Scientist: The target is tRNA dimethylallyltransferase from Peptostreptococcaceae: MQDFSNDLKYNEDYLPIIIVLNRHREILYERINKRVDIMMEAGLVEEVKKLLHMGYDKNLISMQGIGYKEIVKYLEGEYTLEEAIEIIKRDSRRYAKRQITWFKRYKDSKWFDLEKYDNMELLKEDIINFIENISKNV

The starting minibinder is: MKYIFPLPEIFPLFRKYGPENYLLAVEISKNEEVFKEHQESFEEIKEEFKKSSPYDKDDPEVKEIIKLVEDIKKELQKRHPDWFVDVAYKVV

Folding the sequences together gives this model.
């Protein structure tokens, strides 16, 4: 039986760090919704049609992704196009929320809000300073 | 496997739309043997990040994040030559 307290003593030299580069939720959702509209305008329906004509099975994992499965349902008559678009948007926002909620369970994770940085060099320096500060005990 | 199969010739539109949030996973050790002990696990994290993150490396924001990740690793190694460092990222 492994004693986890012994593992901690032996392995105090290893530091795993989780950093989240975050956007304010309202901005994130606006970007997601706009992205879906852009994908539709750029031909997502025709893309799905091409994949089906190439012989990709609608039950393949790759065809079950958000965006593709809803367009398949539209093409099969289960959804109107408007319904498919709104479900894609909703499910994309839900996916992003679940990922963010999941990452909050890392109690040692550090979150940086991308909106607060005018350029990536400032963000880089803040990230490095954070890493250096927590690494003093390694 | 649970990620979208990314054949460039089939999914060109998927590449044009930028990502939203990012996760960085960083590992650091001053002990090479300890760092090597975690190497397989960190490579699994990298593989999981690739599977769960469709991305377009031509997207300007993704290019900035890739550069950020590379620069963080390089700068940490420059400032701390005795550190063993690796960094992985995920688009969320």
């Amino acid at each position: 039986m492994q004693d986890f307290s012994n593992d901690l003593k032996y392995n105090e030299d290893y530091l795993p760090i989780i950093i989240v580069l975050n956007r304010h939720r309202e901005i994130l959702y606006e970007r997601i919704n706009k992205r879906v509209d852009i994908m539709m305008e750029a031909g997502l329906v025709e893309e799905v049609k091409k994949l089906l004509h190439m012989g990709y099975d609608k039950n393949l994992i790759s065809m079950q992704g958000i965006g593709y499965k809803e367009i398949v349902k539209y093409l099969e008559g289960e959804y109107t196009l408007e319904e498919a678009i709104e479900i894609i948007k909703r499910d994309s926002r839900r996916y992003a929320k679940r990922q963010i909620t999941w990452f909050k369970r890392y109690k040692d994770s550090k979150w940086f809000d991308l909106e607060k940085y005018d350029n990536m060099e400032l963000l880089k320096e803040d990230i490095i300073n954070f890493i250096e500060n927590i690494s003093k005990n390694v | 496997m649970k990620y979208i199969f990314p054949l460039p010739e089939i999914f060109p539109l998927f590449r044009k739309y930028g990502p939203e949030n990012y996760l960085l996973a960083v590992e650091i050790s001053k002990n090479e043997e300890v760092f090597k002990e975690h190497q397989e696990s960190f490579e699994e994290i990298k593989e999981e990040f690739k599977k769960s993150s469709p991305y377009d490396k031509d997207d300007p924001e993704v290019k900035e994040i890739i550069k950020l990740v590379e620069d963080i690793k390089k700068e940490l190694q420059k400032r701390h030559p005795d550190w063993f460092v690796d960094v992985a990222y995920k688009v969320v």

All structures and binding effects here are computed rather than measured.

Take F14P+P19N+L24I+V92F. Binder F14 has no lasting contact, P19's backbone hydrogen-bonds to target R31, L24 lies against target I19 and L21, and V92 against Q99 and F103. Is binding better afterward?

Colleague: Predicted better, yes, so this becomes the working design. The pose shifts: N19 meets target I32, I24 keeps its contacts, and F92 adds target V20. Extra hydrophobic packing may help, but no substitution is isolated.

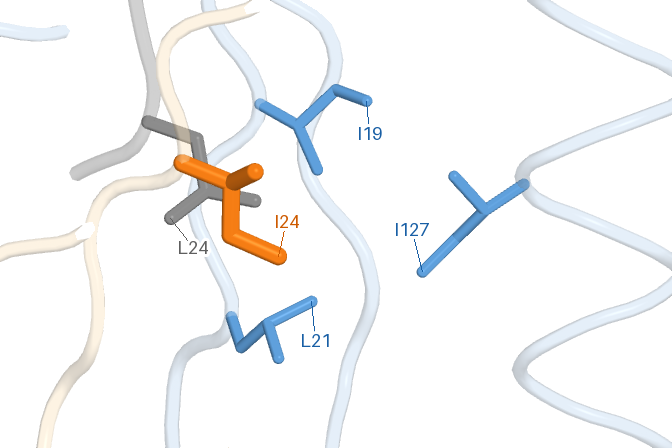
L24I beside target I19 and L21, with the old side chain gray, the new one orange and target residues blue. These views use one predicted model apiece and draw its polar contacts as dashes; the description keeps to bonds found in a majority of the models.

Scientist: K16 salt-bridges target E47, and N19 touches target I32. Does K16R+N19M at least equal the working design?

Colleague: Yes, it's a predicted match, so the working design stays. R16 keeps the bridge, while M19 moves to target S92, Y95 and A96, apparently an even trade.

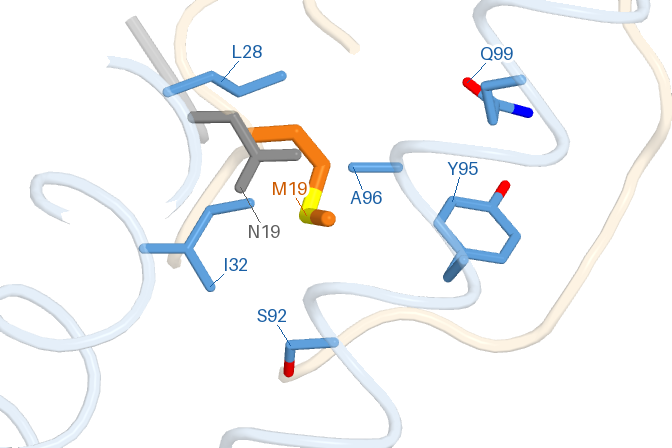
N19M with target I32, S92, Y95 and A96.

Scientist: L13 grazes target Y95, Y17 touches R35 and M39, V26 pairs backbones with I17, and I72 touches I127 and I128. Does L13Y+Y17F+V26M+I72R bind more tightly?

Colleague: No, predicted binding is far weaker, in a different pose. R72 bridges to target E132, but M26 loses the backbone pairing, which may unseat the binder's strand.

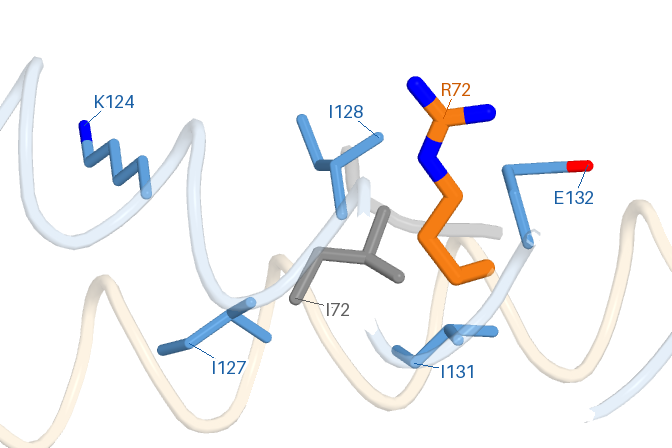
I72R with target I127, I128, I131 and E132.

Scientist: N21 contacts target N22, R23 and L28; helix residue L68 contacts target L123 and K124. Tell me if N21Q+L68M compromises binding.

Colleague: It doesn't; it strengthens predicted binding, and both substitutions carry forward. Q21 hydrogen-bonds to target N22 and reaches F103, while M68 adds target M120 and I127. Longer, flexible side chains may fit better, though either could be responsible.

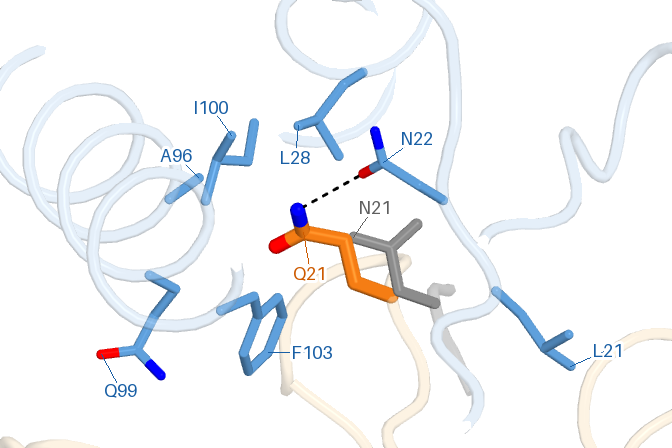
N21Q with target N22, L28 and F103.

Scientist: E20 salt-bridges target R23, R31 and R35. K16 grazes target R35, A25 grazes I17 and I18, and H38 touches Y14. Would K16E+E20Y+A25R+H38Y tighten or loosen the grip?

Colleague: Loosen it, as modelled. The pose shifts, and Y20 keeps its backbone bond to target R23 but cannot form salt bridges, a likely cost among arginines.

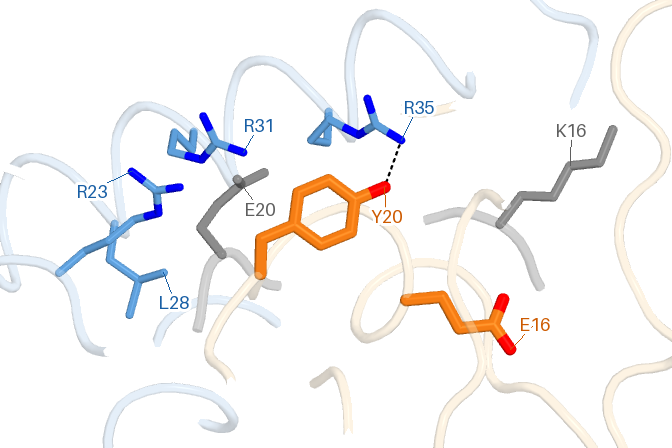
E20Y and K16E with target R23, R31 and R35.

Scientist: Binder loop residues F5 and E9 make no lasting contact. Is binding better after F5M+E9S?

Colleague: Not better; it's predicted unchanged, and neither is kept. Although the pose shifts, M5 only brushes target Y68 and S9 stays free, so both probably contribute little.

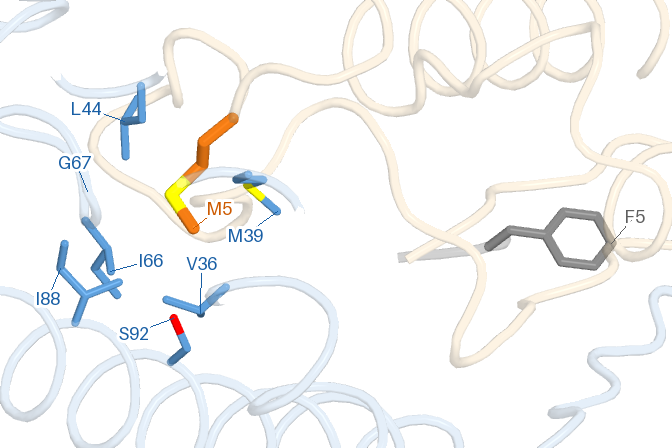
F5M with target M39, L44 and I66, the old binder overlaid on the new pose.

Scientist: Y17 rests on target M39, and M68 on M120, L123, K124 and I127. I need to match the working design. Does Y17A+M68I clear that bar?

Colleague: Yes, it's predicted to match, without replacing it. A17 makes only faint contact and I68 drops target L123 and I127. New loop contacts with target I66, Y95 and W102 may compensate.

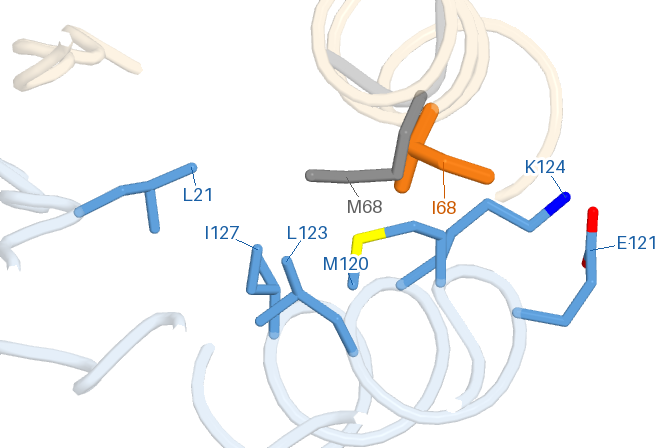
M68I with target M120, L123, K124 and I127.

Scientist: P14 grazes target I66, E20 bridges the arginines, Y22 touches L21 and L114, and L23 touches I18, F103 and Y106. Does P14F+E20K+Y22F+L23I bind more tightly?

Colleague: No, computed binding is weaker. In a shifted pose, K20 puts positive charge near target R35, F22 loses target L114, and I23 loses target I18 and Y106. Repulsion plausibly contributes.

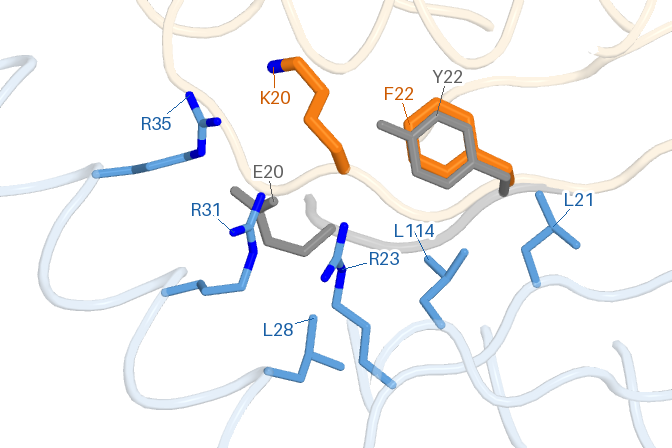
E20K and Y22F with target L21, R23, R31, R35 and L114.

Scientist: On the binder's second helix, E64 touches target M120 and D71 skims K124. Does E64L+D71N compromise binding?

Colleague: No, predicted binding is intact, though the working design stays. Both contacts persist, suggesting neither needs a negative charge.

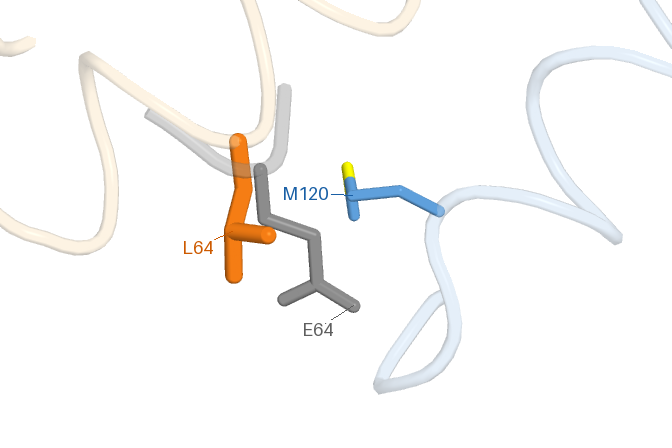
E64L with target M120.

Scientist: L23 sits against target I18, F103 and Y106, and H38 against Y14. Would L23K+H38L tighten or loosen the grip?

Colleague: Loosen it, by prediction. Both keep their neighbours, and K23 even hydrogen-bonds to target Y106. Placing a charge in that hydrophobic patch may cost more than the bond returns.

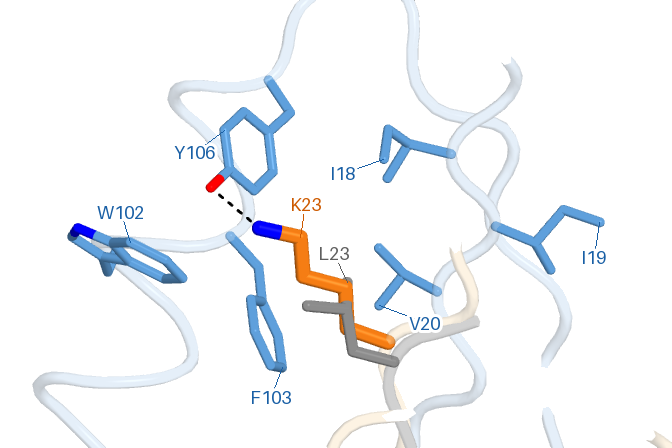
L23K with target I18, F103 and Y106.

Scientist: Y17 touches target M39, A25 skims I17 and I18, E61 salt-bridges R23 and R31, and E75 touches I128. Is binding better after Y17E+A25R+E61M+E75Y?

Colleague: No, it's predicted worse. The pose shifts, E17 leaves target M39, and M61 trades its bridges for contact with target L114. Lost charge pairing is one likely cause.

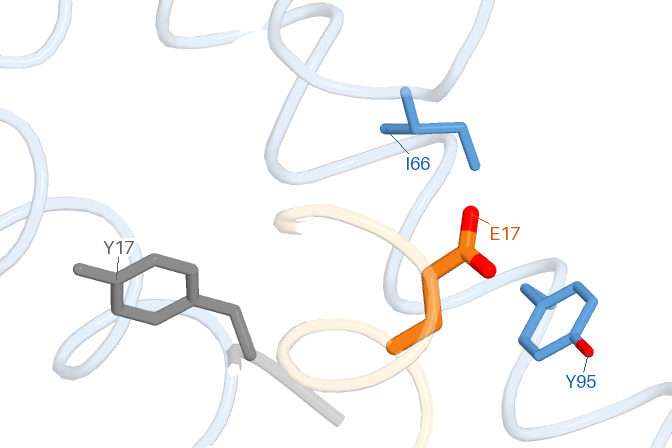
Y17E with target I66 and Y95, the old binder overlaid on the new pose.

Scientist: Binder L7 has no stable partner, P14 skims target I66, and Y22 and V26 pair backbones with target L21 and I17. Does L7W+P14M+Y22I+V26L at least match the working design?

Colleague: No, it's predicted to fall short. Backbone pairing survives a pose shift, but I22 lacks the tyrosine's contact with target L114, and E20 loses its bridge to target R23. Either could matter.

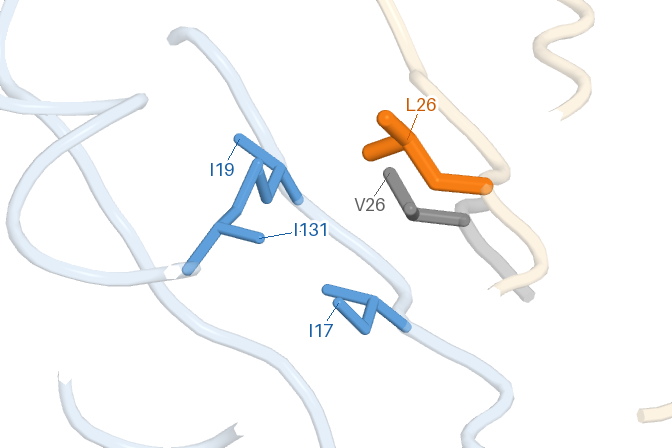
V26L with target I17, I19 and I131.

Scientist: V26 contacts target I17 and I131, I72 touches I127, and F92 touches Q99 and F103; binder D56 has no stable partner. Does V26P+D56N+I72Y+F92L bind more tightly?

Colleague: No, modelled binding is weaker. Y72 covers more of the target helix and L92 keeps its neighbours, but P26 loses the backbone bond to target I17. Proline has no amide hydrogen, which probably hurts strand pairing.

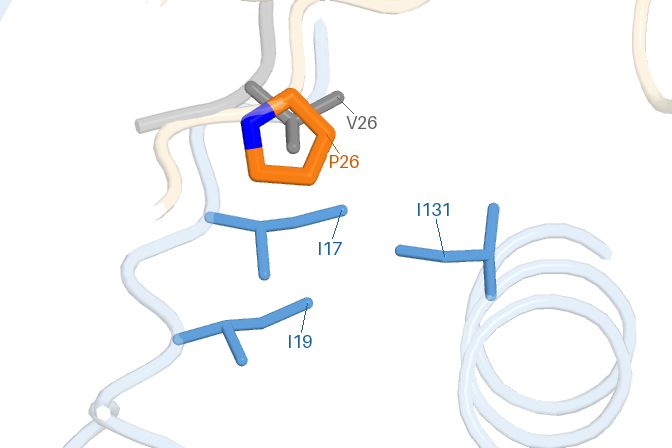
V26P with target I17, I19 and I131.

Scientist: Binder P6 makes no lasting contact, while E61 bridges target R23 and R31. Tell me if P6Y+E61K compromises binding.

Colleague: Yes, predicted binding is compromised. Y6 stays free, K61 merely brushes target Y117 and M120, and binder D59 loses its bridge to target R35. Charge reversal is the likelier cause.

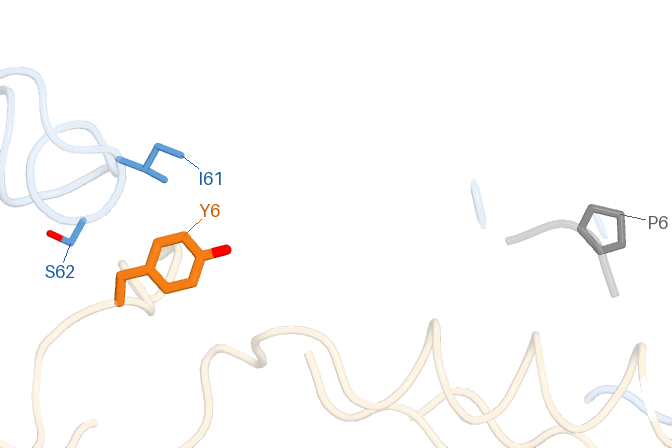
P6Y with target I61 and S62, the old binder overlaid on the new pose.

Scientist: With P14 skimming target I66 and E20 bridging the arginines, would P14F+E20Y tighten or loosen the grip?

Colleague: It's expected to loosen. F14 reaches target Y95 in a shifted pose, but Y20 retains only its backbone bond, and binder D59 and E61 also lose bridges. Again, the acidic cluster seems important.

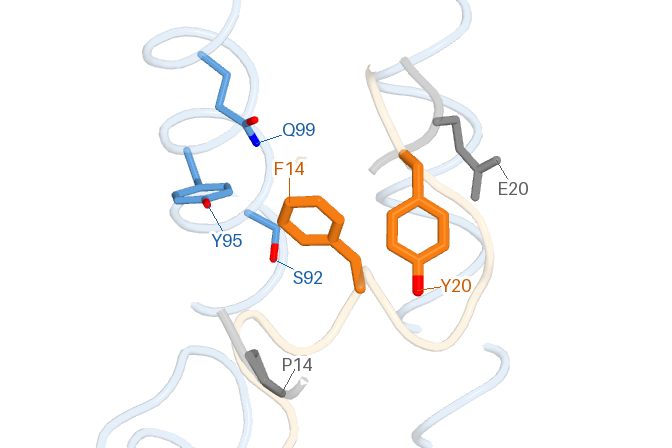
E20Y and P14F with target S92, Y95 and Q99, the old binder overlaid on the new pose.

Scientist: Binder P6 is free, Y17 touches target M39, V26 pairs with I17, and I72 touches I127. Is binding better after P6L+Y17W+V26Y+I72Y?

Colleague: No, it's predicted far worse. W17 packs extensively around target M39 and I66, but the pose shifts, Y26 loses its backbone pairing, and E20 leaves target R31. The bulky rings may displace the strand.

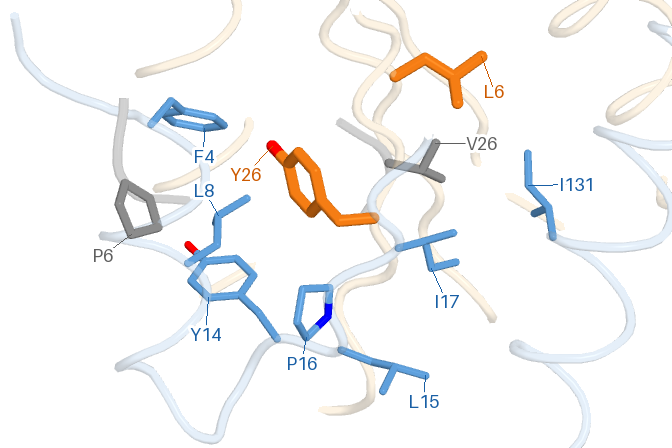
V26Y and P6L with target F4, L8, Y14 and I17.

Scientist: P14 skims target I66, and E27 hydrogen-bonds to target Y14. Is P14E+E27D at least as good as the working design?

Colleague: No, it falls short in the prediction. E14 finds no partner, D27 keeps the bond, and binder M68 loses target M120. These small changes don't clearly explain the result.

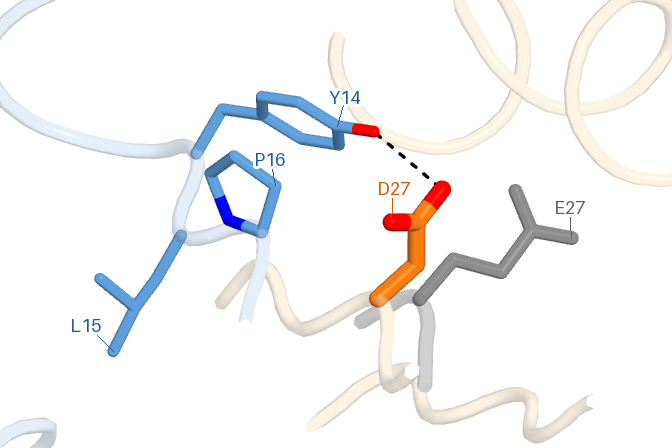
E27D with target Y14, L15 and P16.

Scientist: Which design is best overall?

Colleague: The predicted best carries F14P+P19N+N21Q+L24I+L68M+V92F and has a confidently modelled interface: MKYIFPLPEIFPLPRKYGNEQYLIAVEISKNEEVFKEHQESFEEIKEEFKKSSPYDKDDPEVKEIIKMVEDIKKELQKRHPDWFVDVAYKVF

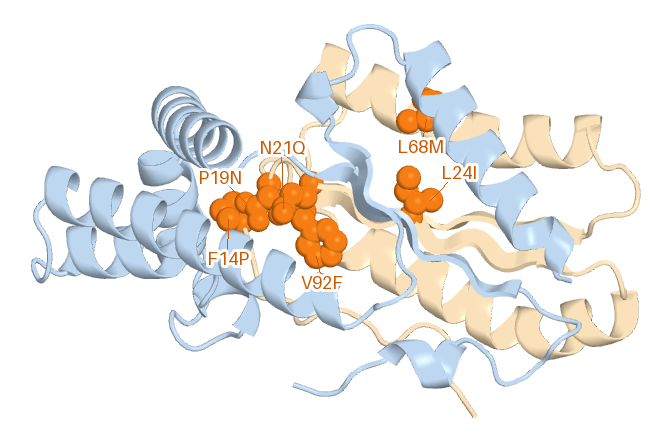
The final complex, with the target pale blue, the binder pale orange and side chains differing from the start as orange spheres.

Scientist: What does this target want from a binder?

Colleague: The predictions favor a strand whose residues 22, 24, 26 and 28 pair with the backbone of target L21, I19, I17 and L15. Along it, they favor glutamine at 21, tyrosine at 22, hydrophobic leucine and isoleucine at 23 and 24, and compact valine at 26. Acidic binder residues 20, 59 and 61 complement target R23, R31 and R35.

Binder M68, I72 and L76 lay a hydrophobic face along the target helix from M120 to I131, with binder R79 bridging target E125 and E132. Binder F92 covers target Q99 and F103, while binder E27 and H38 meet target Y14.

Because substitutions come in groups, individual preferences remain inferences. Still, the predictions argue against removing the acids at 20 or 61, putting charge at 23, or placing proline or bulky residues at 26. Extra loop packing doesn't appear to repay losing the strand pairing or the salt bridges.